# Substitutions in a nanobody against a small ubiquitin-related modifier

The target is a small ubiquitin-related modifier from Brassiceae.

Target sequence: MSATQEDDKKPVDEGEARIILKVKIVDGYEVIFRMQRSAQLKKLMNAFCDRNFVDFDSIIFLFDGRPLRAEQTPDELDMKDGDEIEAMLNQSGGP

Starting nanobody, numbered sequentially along its chain: QVQLVETGGGLVQTGGSLRLSCKASGRTSSIYLMGWFRQAPGKERDFVAKIGWSSGTTTYADSVKGRFTISRDNASNMVYLLMNNLKPEDTAVYYCAARLRSSNPRLGPLGPIYWGQGTQVTVSS

This is the structural model for those sequences.
Amino acid sequence: MSATQEDDKKPVDEGEARIILKVKIVDGYEVIFRMQRSAQLKKLMNAFCDRNFVDFDSIIFLFDGRPLRAEQTPDELDMKDGDEIEAMLNQSGGP
Amino acid sequence: QVQLVETGGGLVQTGGSLRLSCKASGRTSSIYLMGWFRQAPGKERDFVAKIGWSSGTTTYADSVKGRFTISRDNASNMVYLLMNNLKPEDTAVYYCAARLRSSNPRLGPLGPIYWGQGTQVTVSS
Repeated sequence: MSATQEDDKKPVDEGEARIILKVKIVDGYEVIFRMQRSAQLKKLMNAFCDRNFVDFDSIIFLFDGRPLRAEQTPDELDMKDGDEIEAMLNQSGGP
Repeated sequence: QVQLVETGGGLVQTGGSLRLSCKASGRTSSIYLMGWFRQAPGKERDFVAKIGWSSGTTTYADSVKGRFTISRDNASNMVYLLMNNLKPEDTAVYYCAARLRSSNPRLGPLGPIYWGQGTQVTVSS
């Protein structure tokens, strides 16, 4: 009970269950996201694309080899803490 | 092969406005996205805004929507960030960024990113 007070750390001291998800793209680049299990994955997908400076439509996100949809949630997919999402390119041609 | 130079930073009071400019030079024909990031002391570099080089389509971070406007001038290879209603939380070094298309088809939109040296914006209360 070493961190018994949860108010001064100022995390969300108790909210919806949260989950940490890892998003990997080519060459092993990895970004870690924390989100509520009830939140739509659209938030994670948009944040990834903004952080990595790419168009949303350029990326396909996969979980267990299956394409994710933006409206799905971690709860819906029974994701676990530390689960990995693979980000793949959505086009075959370059410039 | 692309050089980016920011100007327009400075000290401004809360509620004020600044306009940042970024000049792109060199092999600019390969640029497909331009944008702005910012980094406050002790924090990660955060996305602010981006604009498609050909399309003109803009995207903004939630924290700046309605207050910041990104635009570009193709003829002059300039990208601008108009920052209105500035808040102390906007204090940061602002970086211009350009994403180039990769010549490798497997990488597509993951070509190299070029960064400017940054310009300081300080918003005093």

All structures and outcomes here are computed predictions, not laboratory measurements.

## Trial 1: S102G and I113Q

If we make S102G and I113Q in CDR3, do we lose affinity?

No, predicted affinity is kept. Position 102 has no steady contact either way. Gln113 gives up isoleucine's contact with target Phe53, but the pose shifts and binder Pro112 meets that ring, perhaps compensating. Binder Pro109 and Leu110 leave target Leu89. The starting design remains the template, the best design so far, on which each trial builds.

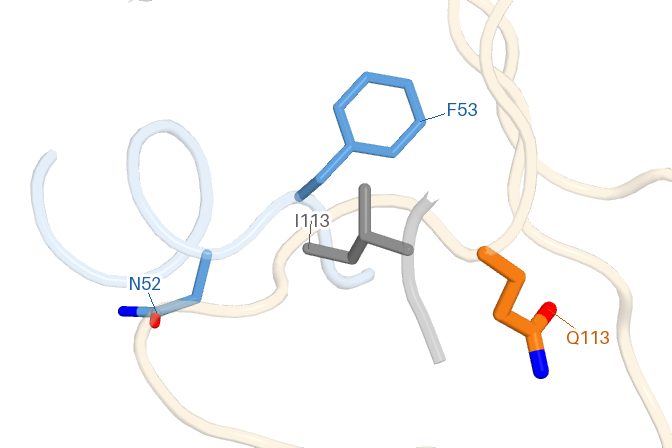
I113Q beside target Asn52 and Phe53, with the old side chain gray, the new one orange and target residues blue. Dashes in these pictures mark polar contacts in a single prediction; some don't hold up in repeat predictions, and the text doesn't count them.

## Trial 2: T59N and R106L

Do T59N and R106L do anything to binding at all?

Not really; the pair is predicted to be neutral. Position 59 in CDR2 only grazes target Asp50 as either residue, and R106L in CDR3 removes a marginal contact with target Leu89. Binder Tyr32 engages target Asp55 and Ser58 without net benefit, so the template stays.

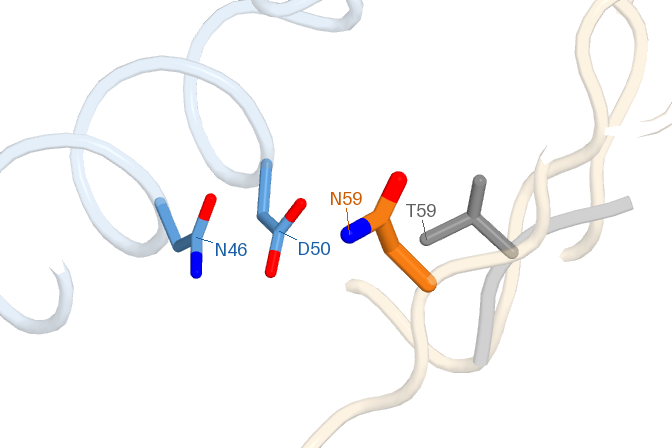
T59N near target Asn46 and Asp50.

## Trial 3: S102R and G108P

What is the expected outcome of S102R and G108P relative to the template?

Binding is likely improved, and both are carried forward. Neither new CDR3 residue holds the target steadily, and Gly108 only brushed target Leu89. Binder Tyr32 gains contacts with target Asp55 and Ser58, but it also does so in the neutral second trial. Proline may stiffen the loop; the contacts alone do not explain the gain.

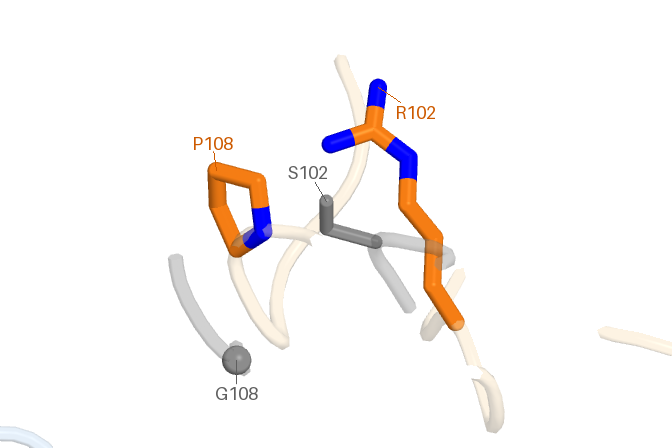
G108P and S102R, with the old binder laid onto the new pose.

## Trial 4: Y32F and R99M

Which direction does binding move with Y32F and R99M?

Sharply downward in the prediction, with no reliable bound pose, so the template stays. Tyr32 in CDR1 hydrogen-bonds to target Ser58 and the Asp55 backbone. Arg99 in CDR3 bonds to the backbone of target Asn52 and Phe53. The substitutions remove the hydroxyl and guanidinium groups, and either loss could be responsible.

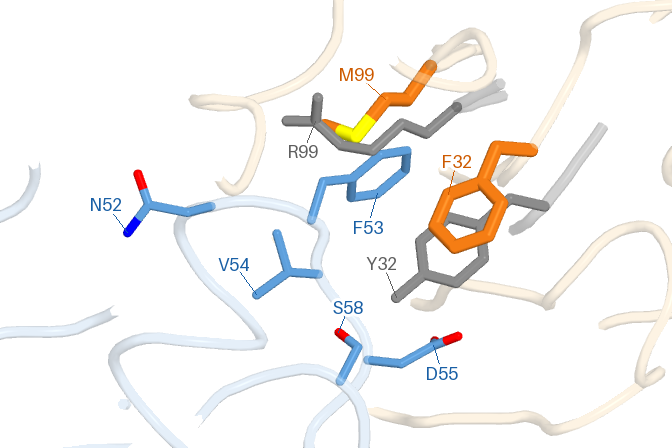
Y32F and R99M with target Asn52, Phe53, Val54, Asp55 and Ser58.

## Trial 5: R101F

If we make R101F, do we lose affinity?

No, we gain predicted affinity, and Phe101 joins the template. Neither side chain makes a steady target contact from this CDR3 position, but binder Pro108 now reaches target Asp27. Replacing a flexible, charged residue with an aromatic one may help indirectly by reshaping the loop.

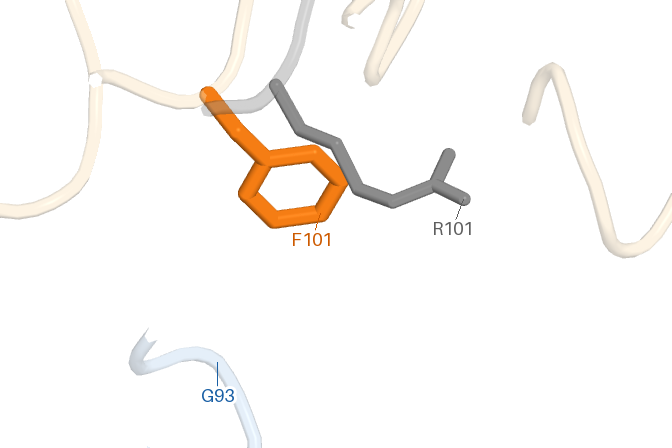
R101F near target Gly93.

## Trial 6: L33I and G52L

Do L33I and G52L change binding at all?

Yes, they strengthen modelled binding, and both are kept. Ile33 in CDR1 retains leucine's contacts with target Phe53 and Val54 and adds Asp55. Leu52 in CDR2 also rests against that aspartate, which glycine did not reach. A closer fit there may explain the gain, though neither substitution is tested alone.

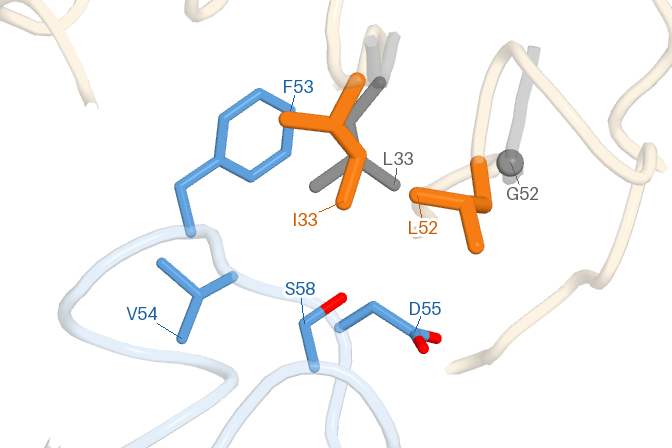
L33I and G52L with target Phe53, Val54, Asp55 and Ser58.

## Trial 7: K50Y and R99Q

How is binding expected to compare with the template after K50Y and R99Q?

It is likely much impaired, with no dependable pose, and both are dropped. Lys50 in CDR2 forms a salt bridge with target Asp50 and bonds to the backbone of target Cys49 and Val54. Tyrosine cannot supply that charge, and Gln99 may be too short for arginine's backbone bonds.

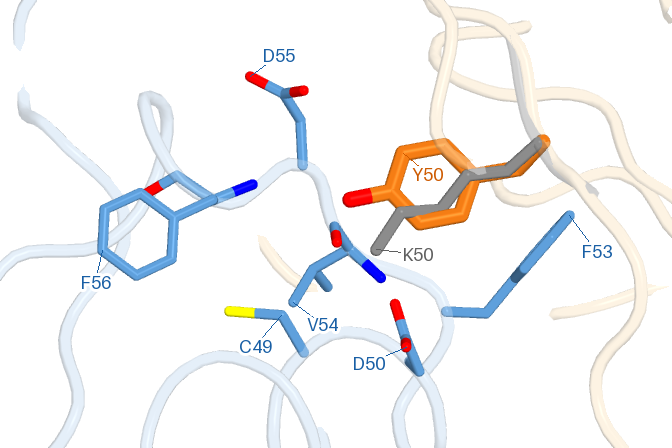
K50Y laid onto the earlier design's pose, with target Cys49, Asp50, Phe53 and Val54.

## Trial 8: L52K and A97H

Which way does binding move with L52K and A97H?

Steeply downward, by prediction, and the template stays. The variant cannot be placed with confidence, so any explanation is tentative. Ala97 in CDR3 sits against target Phe53, where histidine may lack room, while Lys52 may not reproduce leucine's fit against target Asp55 despite the complementary charge.

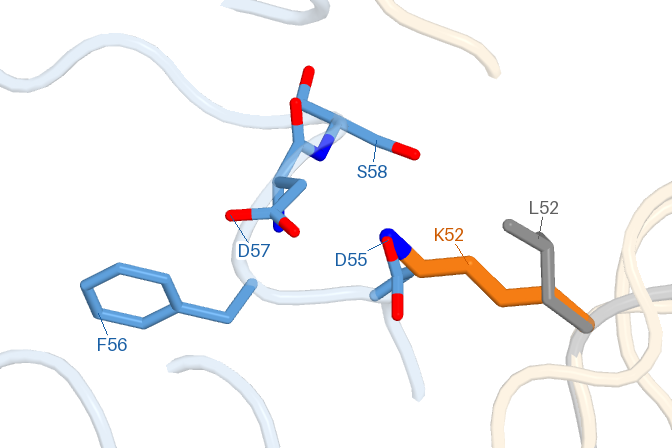
L52K laid onto the earlier design's pose, with target Asp55, Phe56, Asp57 and Ser58.

## Trial 9: S103R, P109F and L110F

If we make S103R, P109F and L110F in CDR3, do we lose affinity?

No, computed affinity rises, and all three enter the template. Pro109 and Leu110 contacted only target Leu89. Now Phe109 meets target Val26, and Phe110 nestles among target Ile25, Phe48, Val54, Ile59 and Leu89. Binder Arg102 also reaches that leucine, while position 103 still has no steady contact. Filling the hydrophobic patch with an aromatic ring is a plausible cause, although the substitutions are not separated.

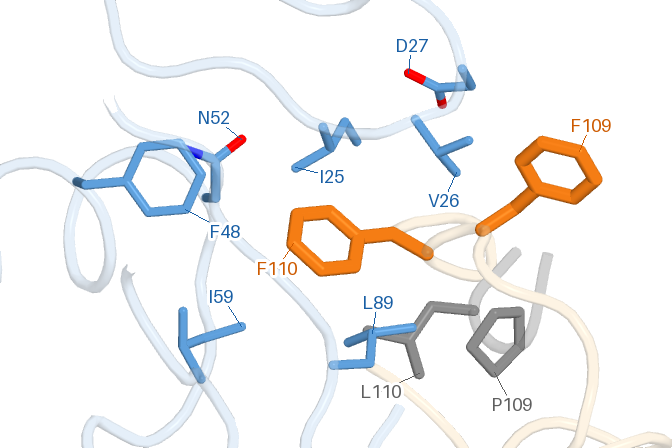
L110F and P109F with target Ile25, Val26, Phe48, Ile59 and Leu89.

## Trial 10: T59I and R99V

Do T59I and R99V have any effect on binding?

Yes, they greatly weaken predicted binding and leave no trustworthy pose, so neither is kept. Thr59 only skims target Asp50, whereas Arg99 bonds to the target backbone and lies against target Phe53, Val54 and Pro95. Short, nonpolar valine cannot make those side-chain bonds, so R99V is the likelier cause.

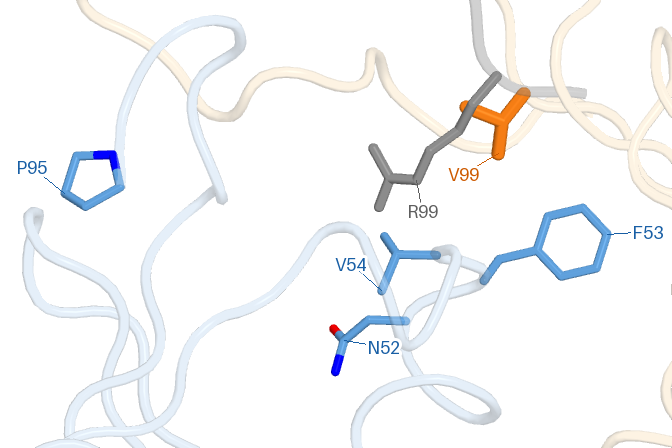
R99V with target Asn52, Phe53, Val54 and Pro95.

## Trial 11: R102S and F109P

What should we expect from R102S and F109P relative to the template?

Binding is likely impaired, and the template stays. Ser102 loses arginine's contacts with target Leu89 and Pro95, including a hydrogen bond to the proline's backbone. Pro109 trades target Val26 for Leu89, and the pose shifts. The longer side chains may together anchor CDR3.

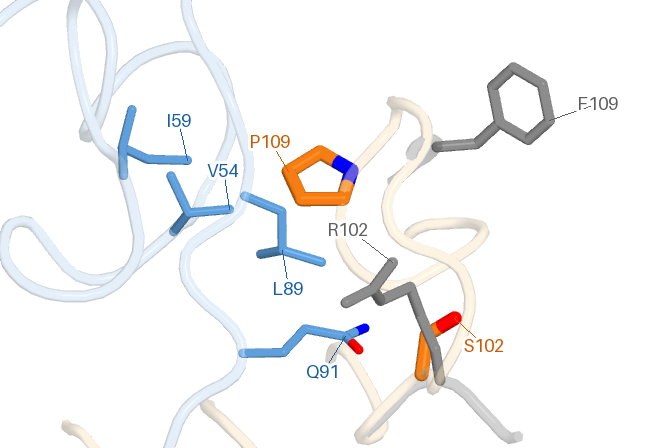
F109P and R102S, with the old binder laid onto the new pose near target Val54, Ile59, Leu89 and Gln91.

## Trial 12: T58I

Which direction does binding move with T58I?

Nowhere; predicted binding stays about flat, and the template is unchanged. Neither threonine nor isoleucine engages the target steadily from this CDR2 position, which may explain the tolerance. Binder Arg102 loses its packing against target Pro95 at no evident cost.

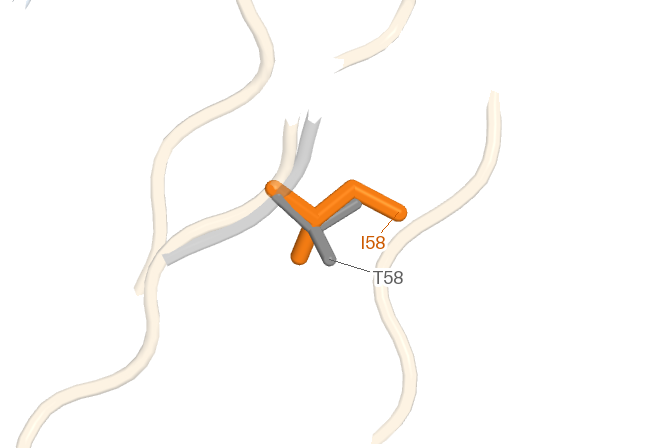
T58I, with no target residue close enough to be drawn.

## Trial 13: Y32E and F110Q

If we make Y32E and F110Q, do we lose affinity?

Yes, predicted affinity falls steeply, and both are discarded. Glu32 loses tyrosine's hydrogen bonds and brings a negative charge near target Asp55. Polar Gln110 merely brushes target Asn52 and Val54, vacating the hydrophobic patch that phenylalanine filled. Either change could be costly.

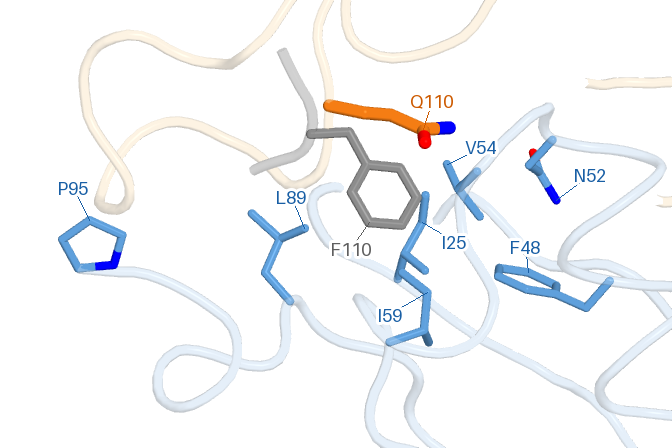
F110Q with target Ile25, Phe48, Asn52, Val54, Ile59 and Leu89.

## Trial 14: R102S and F109G

Do R102S and F109G do anything to binding?

Yes, they weaken modelled binding severely, so the template stays. Ser102 again lets go of target Leu89 and Pro95, and Gly109 loses target Val26. This variant differs from that of trial 11 only at position 109 and fares worse, suggesting that proline preserves some packing or rigidity that glycine lacks.

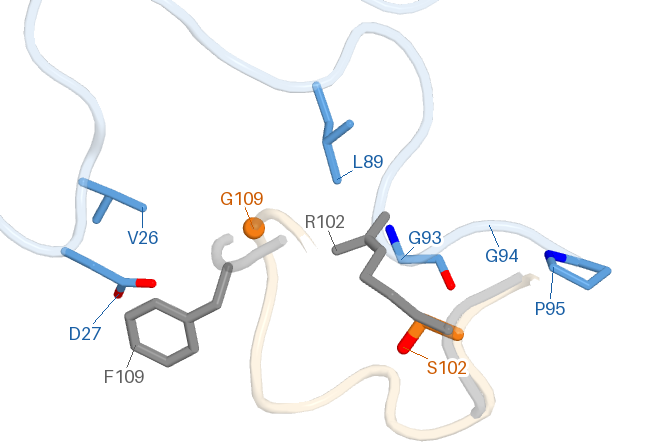
R102S and F109G with target Val26, Leu89, Gly93 and Pro95.

## Trial 15: A97I and I113Y

What is the expected outcome of A97I and I113Y against the template?

Binding is likely far weaker, and neither is kept. Ile97 still touches target Phe53, but Tyr113 loses that contact, as does binder Arg99, while framework Phe47 gains it. Extra bulk may disturb the pocket around the target's ring, which would also fit the result with His97.

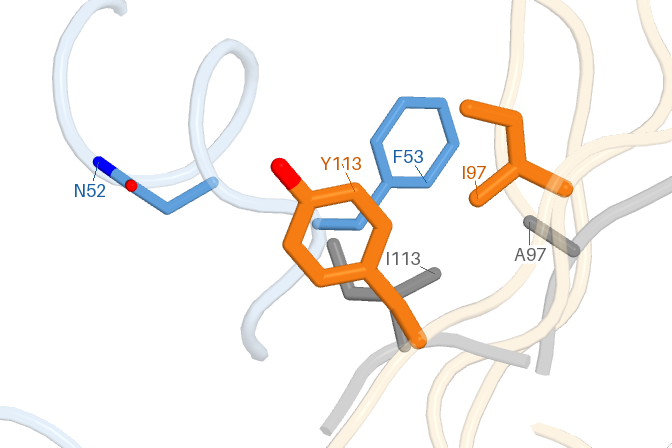
A97I and I113Y beside target Asn52 and Phe53.

## Trial 16: L52I, P108A and F110H

Where does binding go with L52I, P108A and F110H?

Far downward in the prediction, so the template stands. Ile52 keeps target Asp55, and Ala108 exchanges target Val26 for Ile25. More polar His110 retains only a faint contact with target Leu89, and binder Tyr32 loses its bond to the target Asp55 backbone. As with Gln110, the emptied hydrophobic patch is the leading suspect.

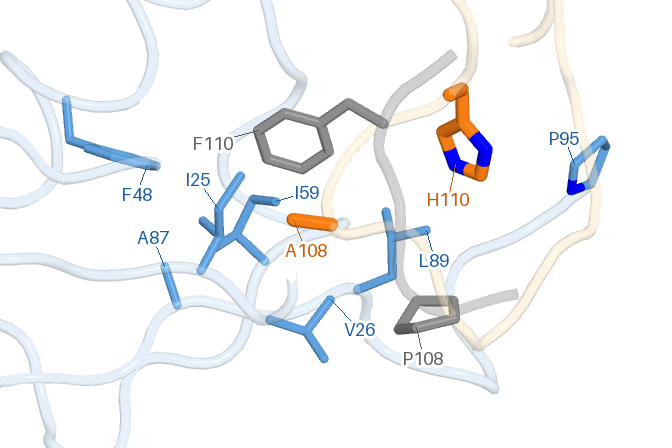
F110H and P108A with target Ile25, Val26, Phe48, Ile59 and Leu89.

## What does this target want from a binder?

The best design is that of trial 9, predicted to bind far better than the start, with a confidently modelled interface. It carries L33I, G52L, R101F, S102R, S103R, G108P, P109F and L110F.

Final sequence: QVQLVETGGGLVQTGGSLRLSCKASGRTSSIYIMGWFRQAPGKERDFVAKILWSSGTTTYADSVKGRFTISRDNASNMVYLLMNNLKPEDTAVYYCAARLFRRNPRLPFFGPIYWGQGTQVTVSS

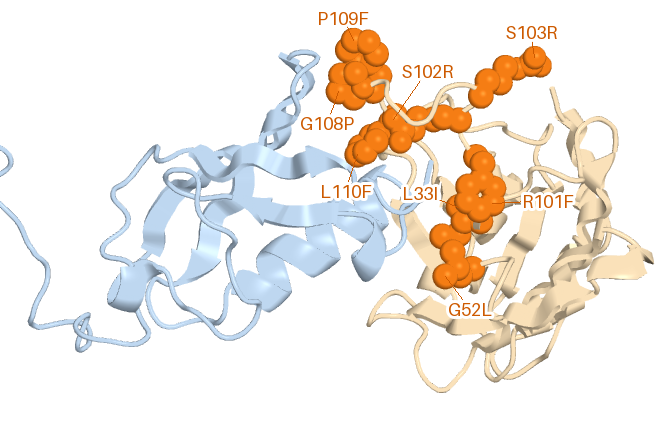
The final complex, with the target pale blue, the binder pale orange and side chains that differ from the start as orange spheres.

The predictions favor a snug pocket for target Phe53, lined by binder Ile33, Phe37, a small Ala97 and Ile113. Around it they favor specific polar partners: Lys50 for target Asp50, Glu44 for target Arg51, Arg99 for the target backbone, and Tyr32 for target Asp55 and Ser58, with binder Leu52 alongside.

In CDR3 they also favor Phe110 in the hydrophobic patch around target Phe48 and Ile59, Pro108 and Phe109 against target Val26, and Phe101 and Arg102 near the target's C-terminus.

They disfavor polar residues at 110, glycine at 109, added bulk around target Phe53, and loss of the hydrogen-bonding side chains at 32, 50 and 99, although these warnings all come from combined substitutions.